Biochemist: The site on this bacterial single-stranded DNA-binding protein combines beta-strand backbone, hydrophobic side chains and charges of both signs. How does a 78-residue minibinder cover the greasy parts while satisfying the polar ones?

The target is: MSSLNRVILIGRLVRDPELRTTNTGKSVVEFSIAVDKRFKPQDPSQPTADFFRCKAWDKTAEFVSNYLSKGRLAAVEGRIETRKFVDKEGNNREIFEIVADSVQGLDRPRDDAPGNAGGGQSYGGGGGRPAGGAAPSPDEYDPFADE

The starting binder is: MSETDRRIVRVLERSVRRLDALPDRLPGGPANLYVAPPPPGGEFPPPEILRAPNGDLRPIKRYMRRLLRWARRYFARR

This is the structural model for those sequences.
Amino acid sequence: MSSLNRVILIGRLVRDPELRTTNTGKSVVEFSIAVDKRFKPQDPSQPTADFFRCKAWDKTAEFVSNYLSKGRLAAVEGRIETRKFVDKEGNNREIFEIVADSVQGLDRPRDDAPGNAGGGQSYGGGGGRPAGGAAPSPDEYDPFADE
Amino acid sequence: MSETDRRIVRVLERSVRRLDALPDRLPGGPANLYVAPPPPGGEFPPPEILRAPNGDLRPIKRYMRRLLRWARRYFARR
């Protein structure tokens, strides 16, 4: 019948997305999401984040290319697909790719922020976030709260 | 809590809702869910691949609900 294949990533775009059109006229974008590692590597030359290759189609691709840019915090939801191929040297290769069916920007672009005079922009600010605002209270709709 | 924090919690809430709408047991076989935690803090649970080889989603549903509850407390505290 059916199975579950779902990926939920929250991270930052590694570079500006590049929208492309296939020869059948569909829009596609490929982009990478960096997700910080929970524990920093001891070797400072090692990356502090994991990188996930994502692909989006049609309206999702247009949203990504139009509204997201390098460094933006985004939530990506979709499915993982594996691709196997033989490279030109005859070696079997396997890559995986997240095919996004939903992408949401989580921070605001700073290009139109009137109080920011062009300094470094906060793309969701890491761990320095304020504790204020509307807390997602446990008294809201959580039907599993009694588990 | 910032707008960004609120949006993160809403993503998790939507994911829990979508998962909860599935039957507790999928007749089609194994299920996999990969969750990468929200960005930094070091205290958030590590990313995990959750498996249900017999199609029983109850442990996966329980994990996602616990993750949501943890995230709500984490961001309310910050």
């Amino acid at each position: 019948m059916s199975s579950l294949n779902r990926v939920i990533l929250i991270g930052r775009l590694v570079r500006d997305p590049e929208l492309r059109t296939t020869n059948t006229g569909k829009s596609v974008v490929e982009f990478s999401i960096a997700v910080d590692k929970r524990f920093k590597p001891q070797d400072p030359s090692q990356p502090t984040a994991d990188f996930f290759r994502c692909k989006a189609w049609d309206k999702t691709a247009e949203f990504v290319s139009n509204y997201l840019s390098k460094g933006r915090l985004a939530a990506v939801e979709g499915r993982i697909e594996t691709r196997k191929f033989v490279d030109k040297e005859g070696n079997n290769r396997e890559i995986f790719e997240i095919v996004a069916d939903s992408v949401q920007g989580l921070d605001r672009p700073r290009d139109d922020a009137p109080g920011n005079a062009g300094g470094g922009q906060s793309y969701g600010g890491g761990g320095g976030r304020p504790a204020g605002g509307a807390a997602p209270s446990p008294d809201e709709y959580d039907p599993f709260a009694d588990e | 809590m910032s707008e960004t924090d609120r949006r993160i919690v809403r993503v998790l809430e939507r994911s829990v809702r979508r998962l909860d709408a599935l039957p507790d047991r999928l007749p089609g076989g194994p299920a996999n869910l990969y969750v990468a935690p929200p960005p930094p803090g070091g205290e958030f649970p590590p990313p995990e691949i959750l498996r249900a080889p017999n199609g029983d989603l109850r442990p996966i549903k329980r994990y996602m609900r616990r993750l949501l509850r943890w995230a709500r407390r984490y961001f309310a505290r910050r």

Structural biologist: Initially, its first strand pairs with target L4, R6 and I8, while its first helix lies across the sheet from target L106 to R6. All structures and outcomes here are computed predictions, with no assay behind them.

Biochemist: Do A to W at position 36 and E to W at 43 make the binder a weaker or stronger partner?

Structural biologist: Neither, by prediction, so the start remains the current lead. Strand residue A36 pairs with the backbone of target I8 and rests against L9 and V35, whereas W36 only grazes I8. Loop residue W43 gains packing against target R38, which may compensate.

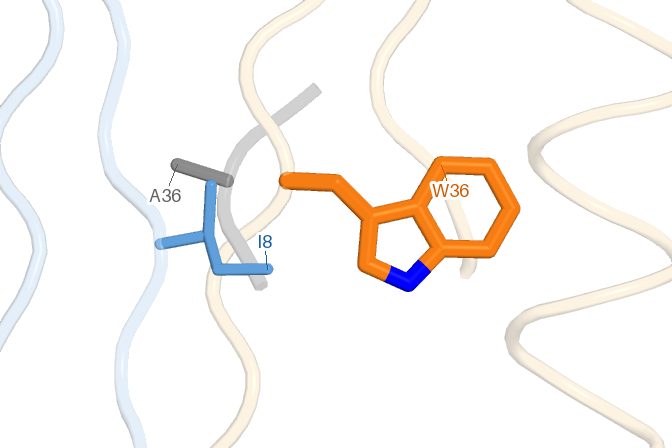
A to W at 36 near target I8, with the old binder overlaid on the new pose; old side chains are gray, new ones orange and target residues blue. Only one of the repeated predictions is pictured each time, with dashes for its possible hydrogen bonds; some don't hold up in repeat predictions, and the text doesn't count them.

Biochemist: Does S to E at position 15 gain or lose affinity?

Structural biologist: It gains predicted affinity and becomes the current lead. This first-helix position keeps its contact with target I8 and adds a salt bridge to target R6, which probably outweighs repulsion from target E77. The strand pairing also shifts, with binder L33 now bonding to target L4 and R6.

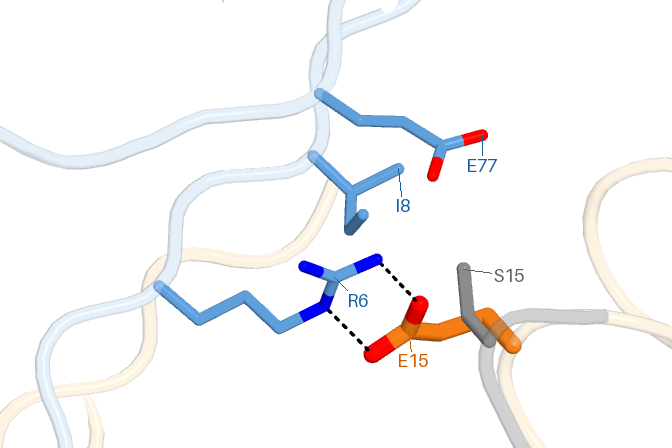
S to E at 15, with target R6, I8 and E77.

Biochemist: With V to W at position 11 and R to K at 14, does it hold on as well?

Structural biologist: No, its predicted hold is far weaker, with no reliable placement. In the first helix, V11 sits against target A75 and R14 pairs with target E77. Tryptophan may be too bulky there, but I cannot separate the two replacements.

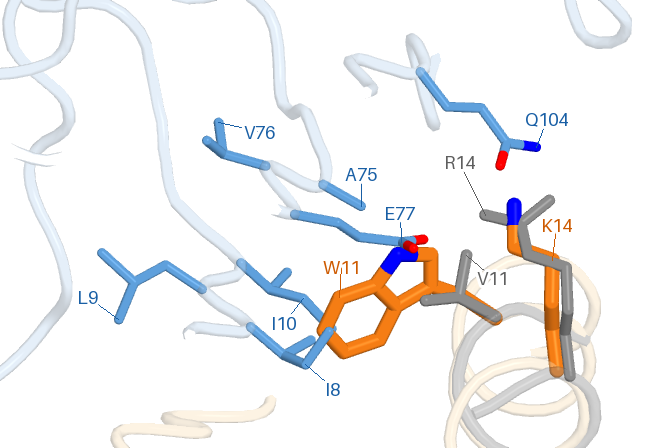
V to W at 11 and R to K at 14, overlaid on the earlier pose near target I8, A75 and E77.

Biochemist: How would you characterise L to E at position 33 with P to K at 37?

Structural biologist: Severely impaired binding in the prediction, and no dependable complex. Both original strand residues meet hydrophobic groups: L33 touches target I80, and P37 touches target I8 and I10. Putting charges there plausibly strips them of water without supplying a partner.

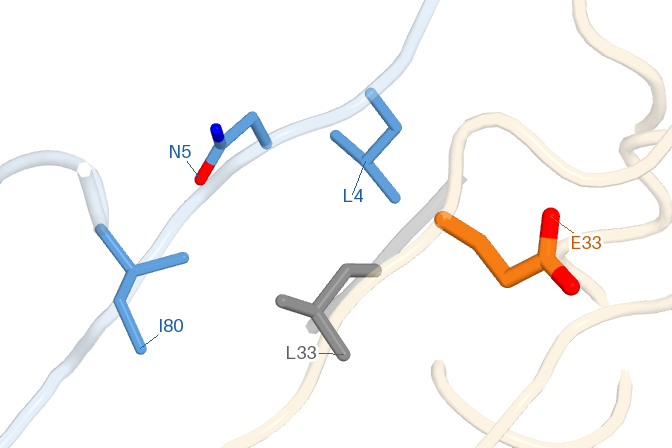
L to E at 33, overlaid on the earlier pose near target L4, N5 and I80.

Biochemist: Is R to Y at position 18 with P to A at 27 an upgrade?

Structural biologist: No, a predicted downgrade. Helix residue R18 forms a salt bridge with target E77, whereas tyrosine merely brushes target L4 and R6. Loop position 27 has little contact to lose. The missing bridge and lost backbone bonds at binder N32 and L33 may both contribute.

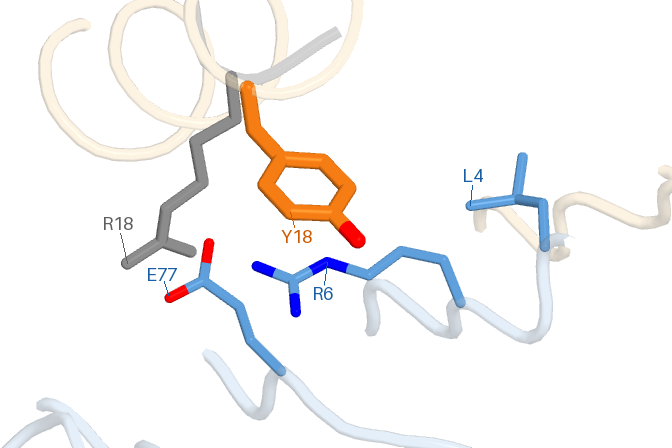
R to Y at 18, with target L4, R6 and E77.

Biochemist: Do E to R at position 15 and F to Q at 44 give a weaker or stronger partner?

Structural biologist: Much weaker, the prediction suggests, with no convincing bound arrangement. Arginine would face target R6 with a like charge where glutamate offers attraction. Loop residue F44 bonds to target R38 through its backbone, so that replacement's role is less clear.

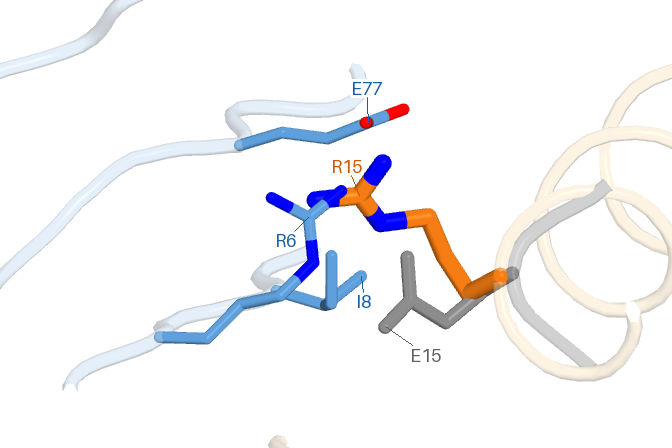
E to R at 15, overlaid on the earlier pose near target R6, I8 and E77.

Biochemist: Is affinity gained or lost with E to Q at position 15 and L to K at 26?

Structural biologist: Predicted affinity falls sharply, and the placement is uncertain. Glutamine keeps glutamate's shape but lacks the charge for target R6. Lysine also adds charge to a loop that skims target M1, S3 and L4, so either could be responsible.

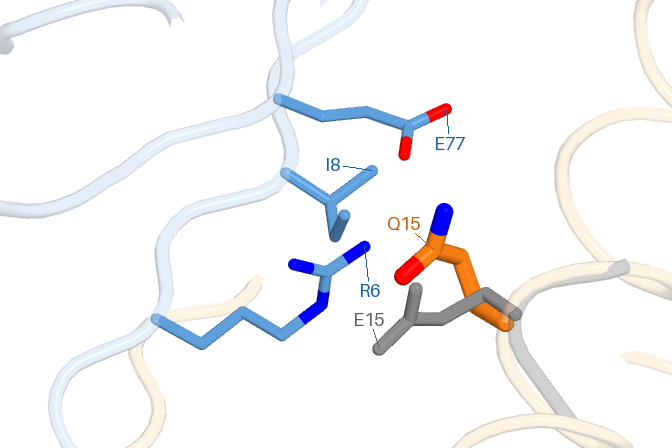
E to Q at 15, overlaid on the earlier pose near target R6, I8 and E77.

Biochemist: Does the design with I to H at position 49 still hold on as well?

Structural biologist: Yes, about as well by prediction, and the current lead stays. Neither residue at this second-strand position keeps contact with the target. Elsewhere, the pose shifts and trades some contacts for others.

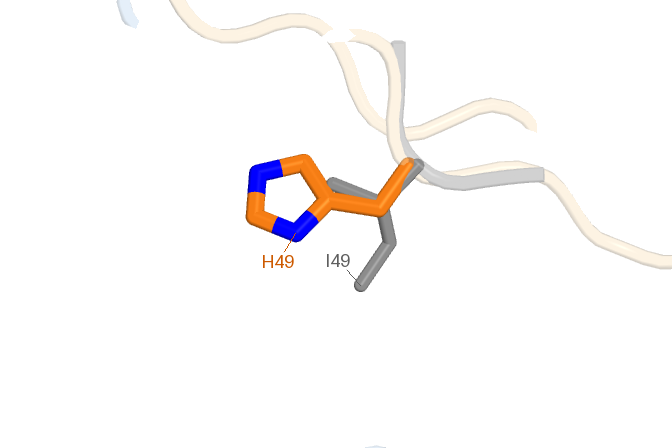
I to H at 49, with no target residue close enough to draw.

Biochemist: What is the binding outcome of T to F at position 4?

Structural biologist: Greatly impaired predicted binding, with no trustworthy pose. T4, early in the first helix, hydrogen-bonds to the backbone of target L106. Phenylalanine has no hydroxyl and is much larger, so this lone replacement suggests a need for something small and polar.

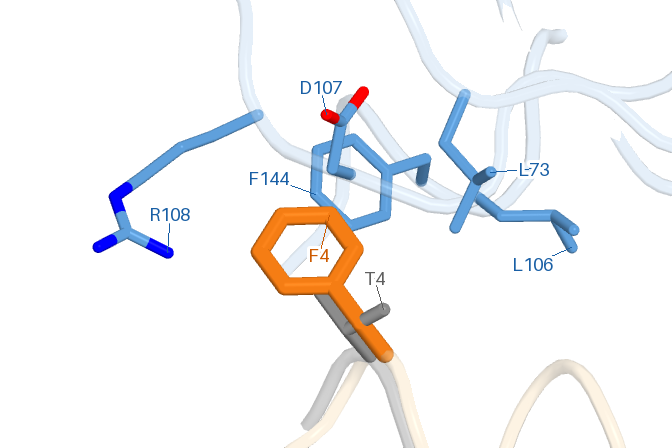
T to F at 4, overlaid on the earlier pose near target L73, L106 and D107.

Biochemist: Is R to Y at position 7 with L to Q at 57 an upgrade?

Structural biologist: No, a steep computed downgrade that leaves the docking unresolved. R7 in the first helix leans on target L106, and L57 in the second lightly touches target L4. A rigid ring may fit worse than flexible arginine, or glutamine may disturb hydrophobic packing.

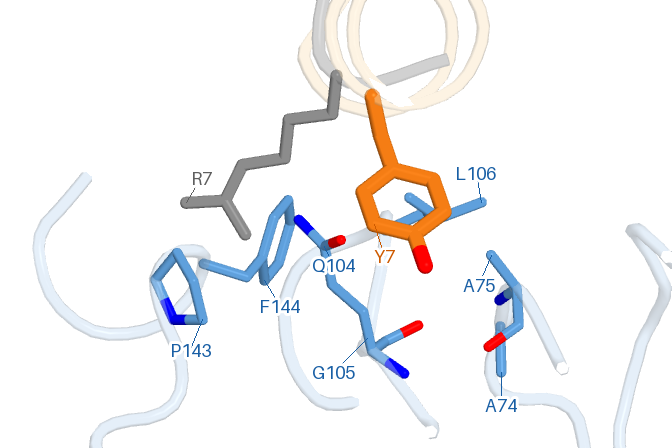
R to Y at 7, overlaid on the earlier pose near target Q104, G105 and L106.

Biochemist: With E to W at position 3 and E to F at 15, is the binder weaker or stronger?

Structural biologist: Weaker, as modelled. Helix position 3, previously without steady contact, now meets target D107 and R108. F15 still touches target I8 but cannot form the salt bridge to R6, and the added packing apparently fails to make up for that.

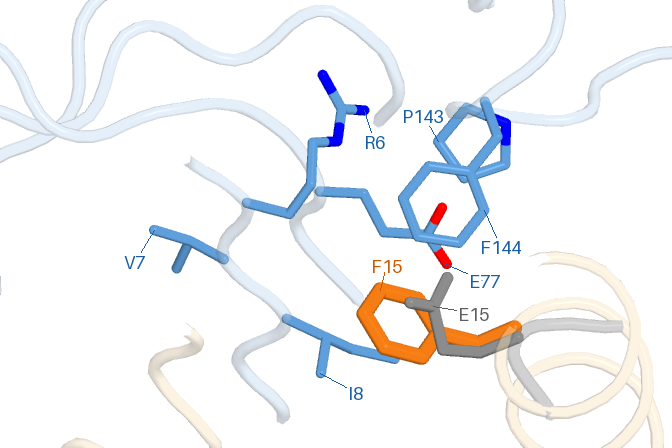
E to F at 15 near target R6, I8 and E77, with the old binder overlaid on the new pose.

Biochemist: Does Y to W at position 34 gain or lose affinity?

Structural biologist: It loses predicted affinity. In the current lead, this strand tyrosine lies against target L4 and R6. Tryptophan instead meets target V7 and I80 and pairs with the backbone of R6 and I8. Meanwhile, binder R18 loses its salt bridge, and N32 and L33 lose bonds to target L4, so accommodating the larger ring may cost more than it returns.

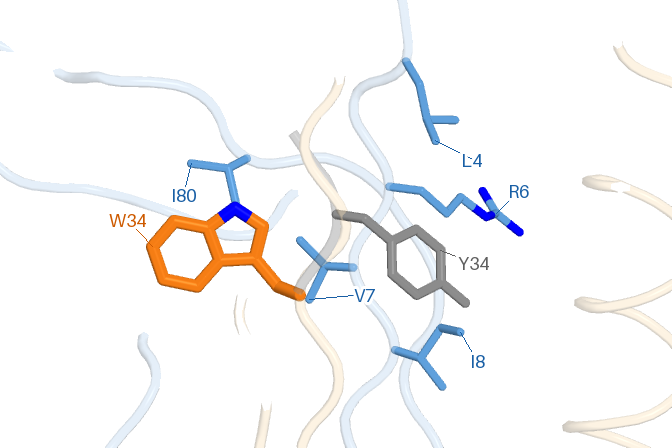
Y to W at 34, with target L4, R6, V7, I8 and I80.

Biochemist: Is the hold as good with V to E at position 35 and P to A at 47?

Structural biologist: No, it is predicted to hold less well. Strand position 35 keeps its backbone bonds to target R6 and I8 and its contact with V7, while loop position 47 has no lasting contact either way. The contacts do not explain this loss.

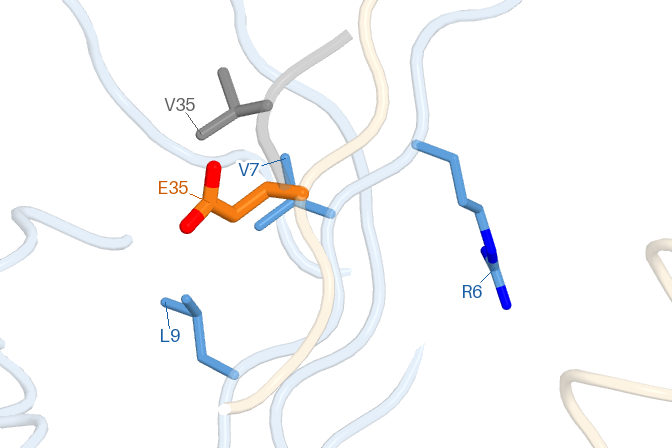
V to E at 35, with target R6, V7 and L9.

Biochemist: How would you characterise P to M at position 37 with P to R at 47?

Structural biologist: Greatly improved predicted binding, making this the current lead. Strand residue M37 keeps proline's contact with target I10, though not I8, and R47 reaches from its loop to form a new salt bridge with target D50. In the shifted pose, binder I8 also meets target I10. The bridge is a plausible contributor, but neither replacement is isolated.

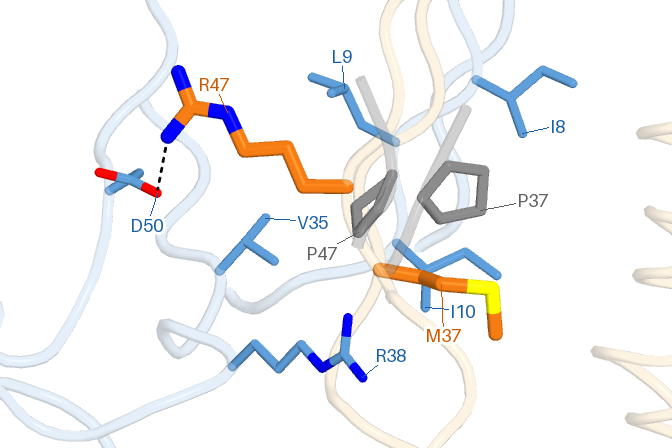
P to M at 37 and P to R at 47, with target I8, I10 and D50.

Biochemist: Is E to A at position 15 with V to E at 35 an upgrade?

Structural biologist: No, a large predicted downgrade, without a credible pose. Alanine removes the salt bridge to target R6, while glutamate puts a charge where binder V35 now rests against target I8. Both could hurt.

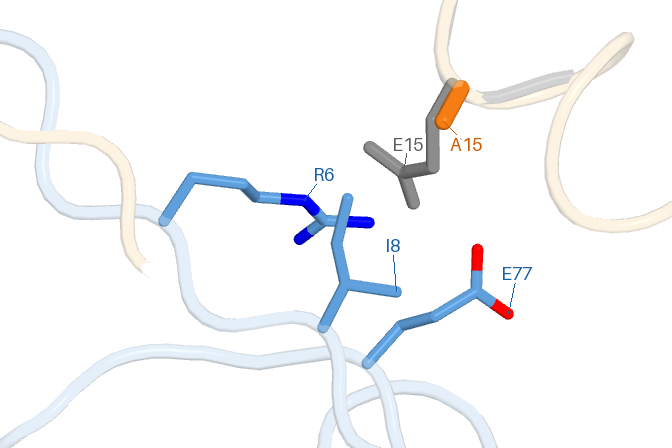
E to A at 15, overlaid on the earlier pose near target R6, I8 and E77.

Biochemist: Do P to R at position 38 and I to H at 49 make a weaker or stronger partner?

Structural biologist: Stronger, by prediction, and both are kept. Strand residue P38 touches target I10, whereas arginine lies against target D36 and R38, perhaps favoring the aspartate despite the like charge nearby. Binder L57 and I60 also gain contact with target L4. H49 still makes no steady contact and is neutral alone in an earlier design, so the arginine probably matters more.

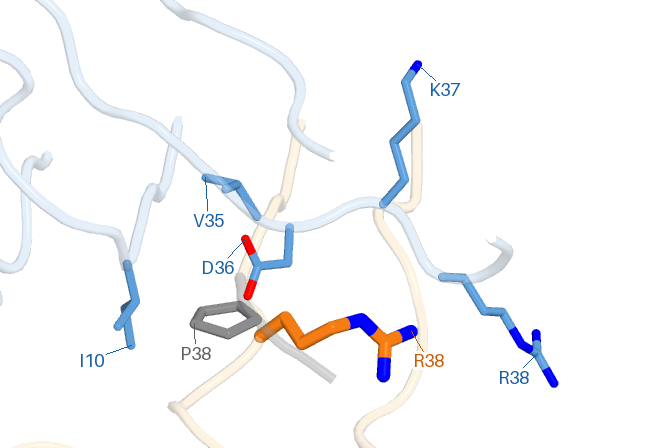
P to R at 38, with target I10, D36 and R38.

Biochemist: Which design is best overall?

Structural biologist: That last one, predicted to bind far better than the start. It carries E15, M37, R38, R47 and H49.

Its sequence is: MSETDRRIVRVLEREVRRLDALPDRLPGGPANLYVAMRPPGGEFPPREHLRAPNGDLRPIKRYMRRLLRWARRYFARR

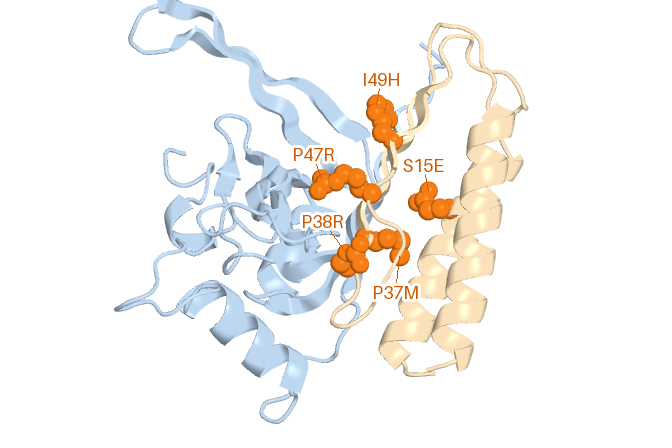
The final complex, with the target pale blue, the binder pale orange and side chains that differ from the start as orange spheres.

Biochemist: So what does this target want from a binder?

Structural biologist: The predictions favor a strand whose positions 32, 34 and 36 pair with the target backbone from L4 to I10. They prefer tyrosine over tryptophan at 34, and nonpolar side chains at 33, 35 and 37. In the first helix, they favor threonine at 4 for the backbone of target L106, a compact residue at 11 over target A75, and glutamate at 15 for target R6. The best design also keeps arginines at 7, 14 and 18, and adds them at 38 and 47, beside target D36 and D50.

They disfavor bulky rings at 4 or 11, charges at 33, 35 or 37, and loss of the acid at 15. Single replacements support the preferences at 4, 15 and 34, while the rest are inferred from paired changes and modelled contacts.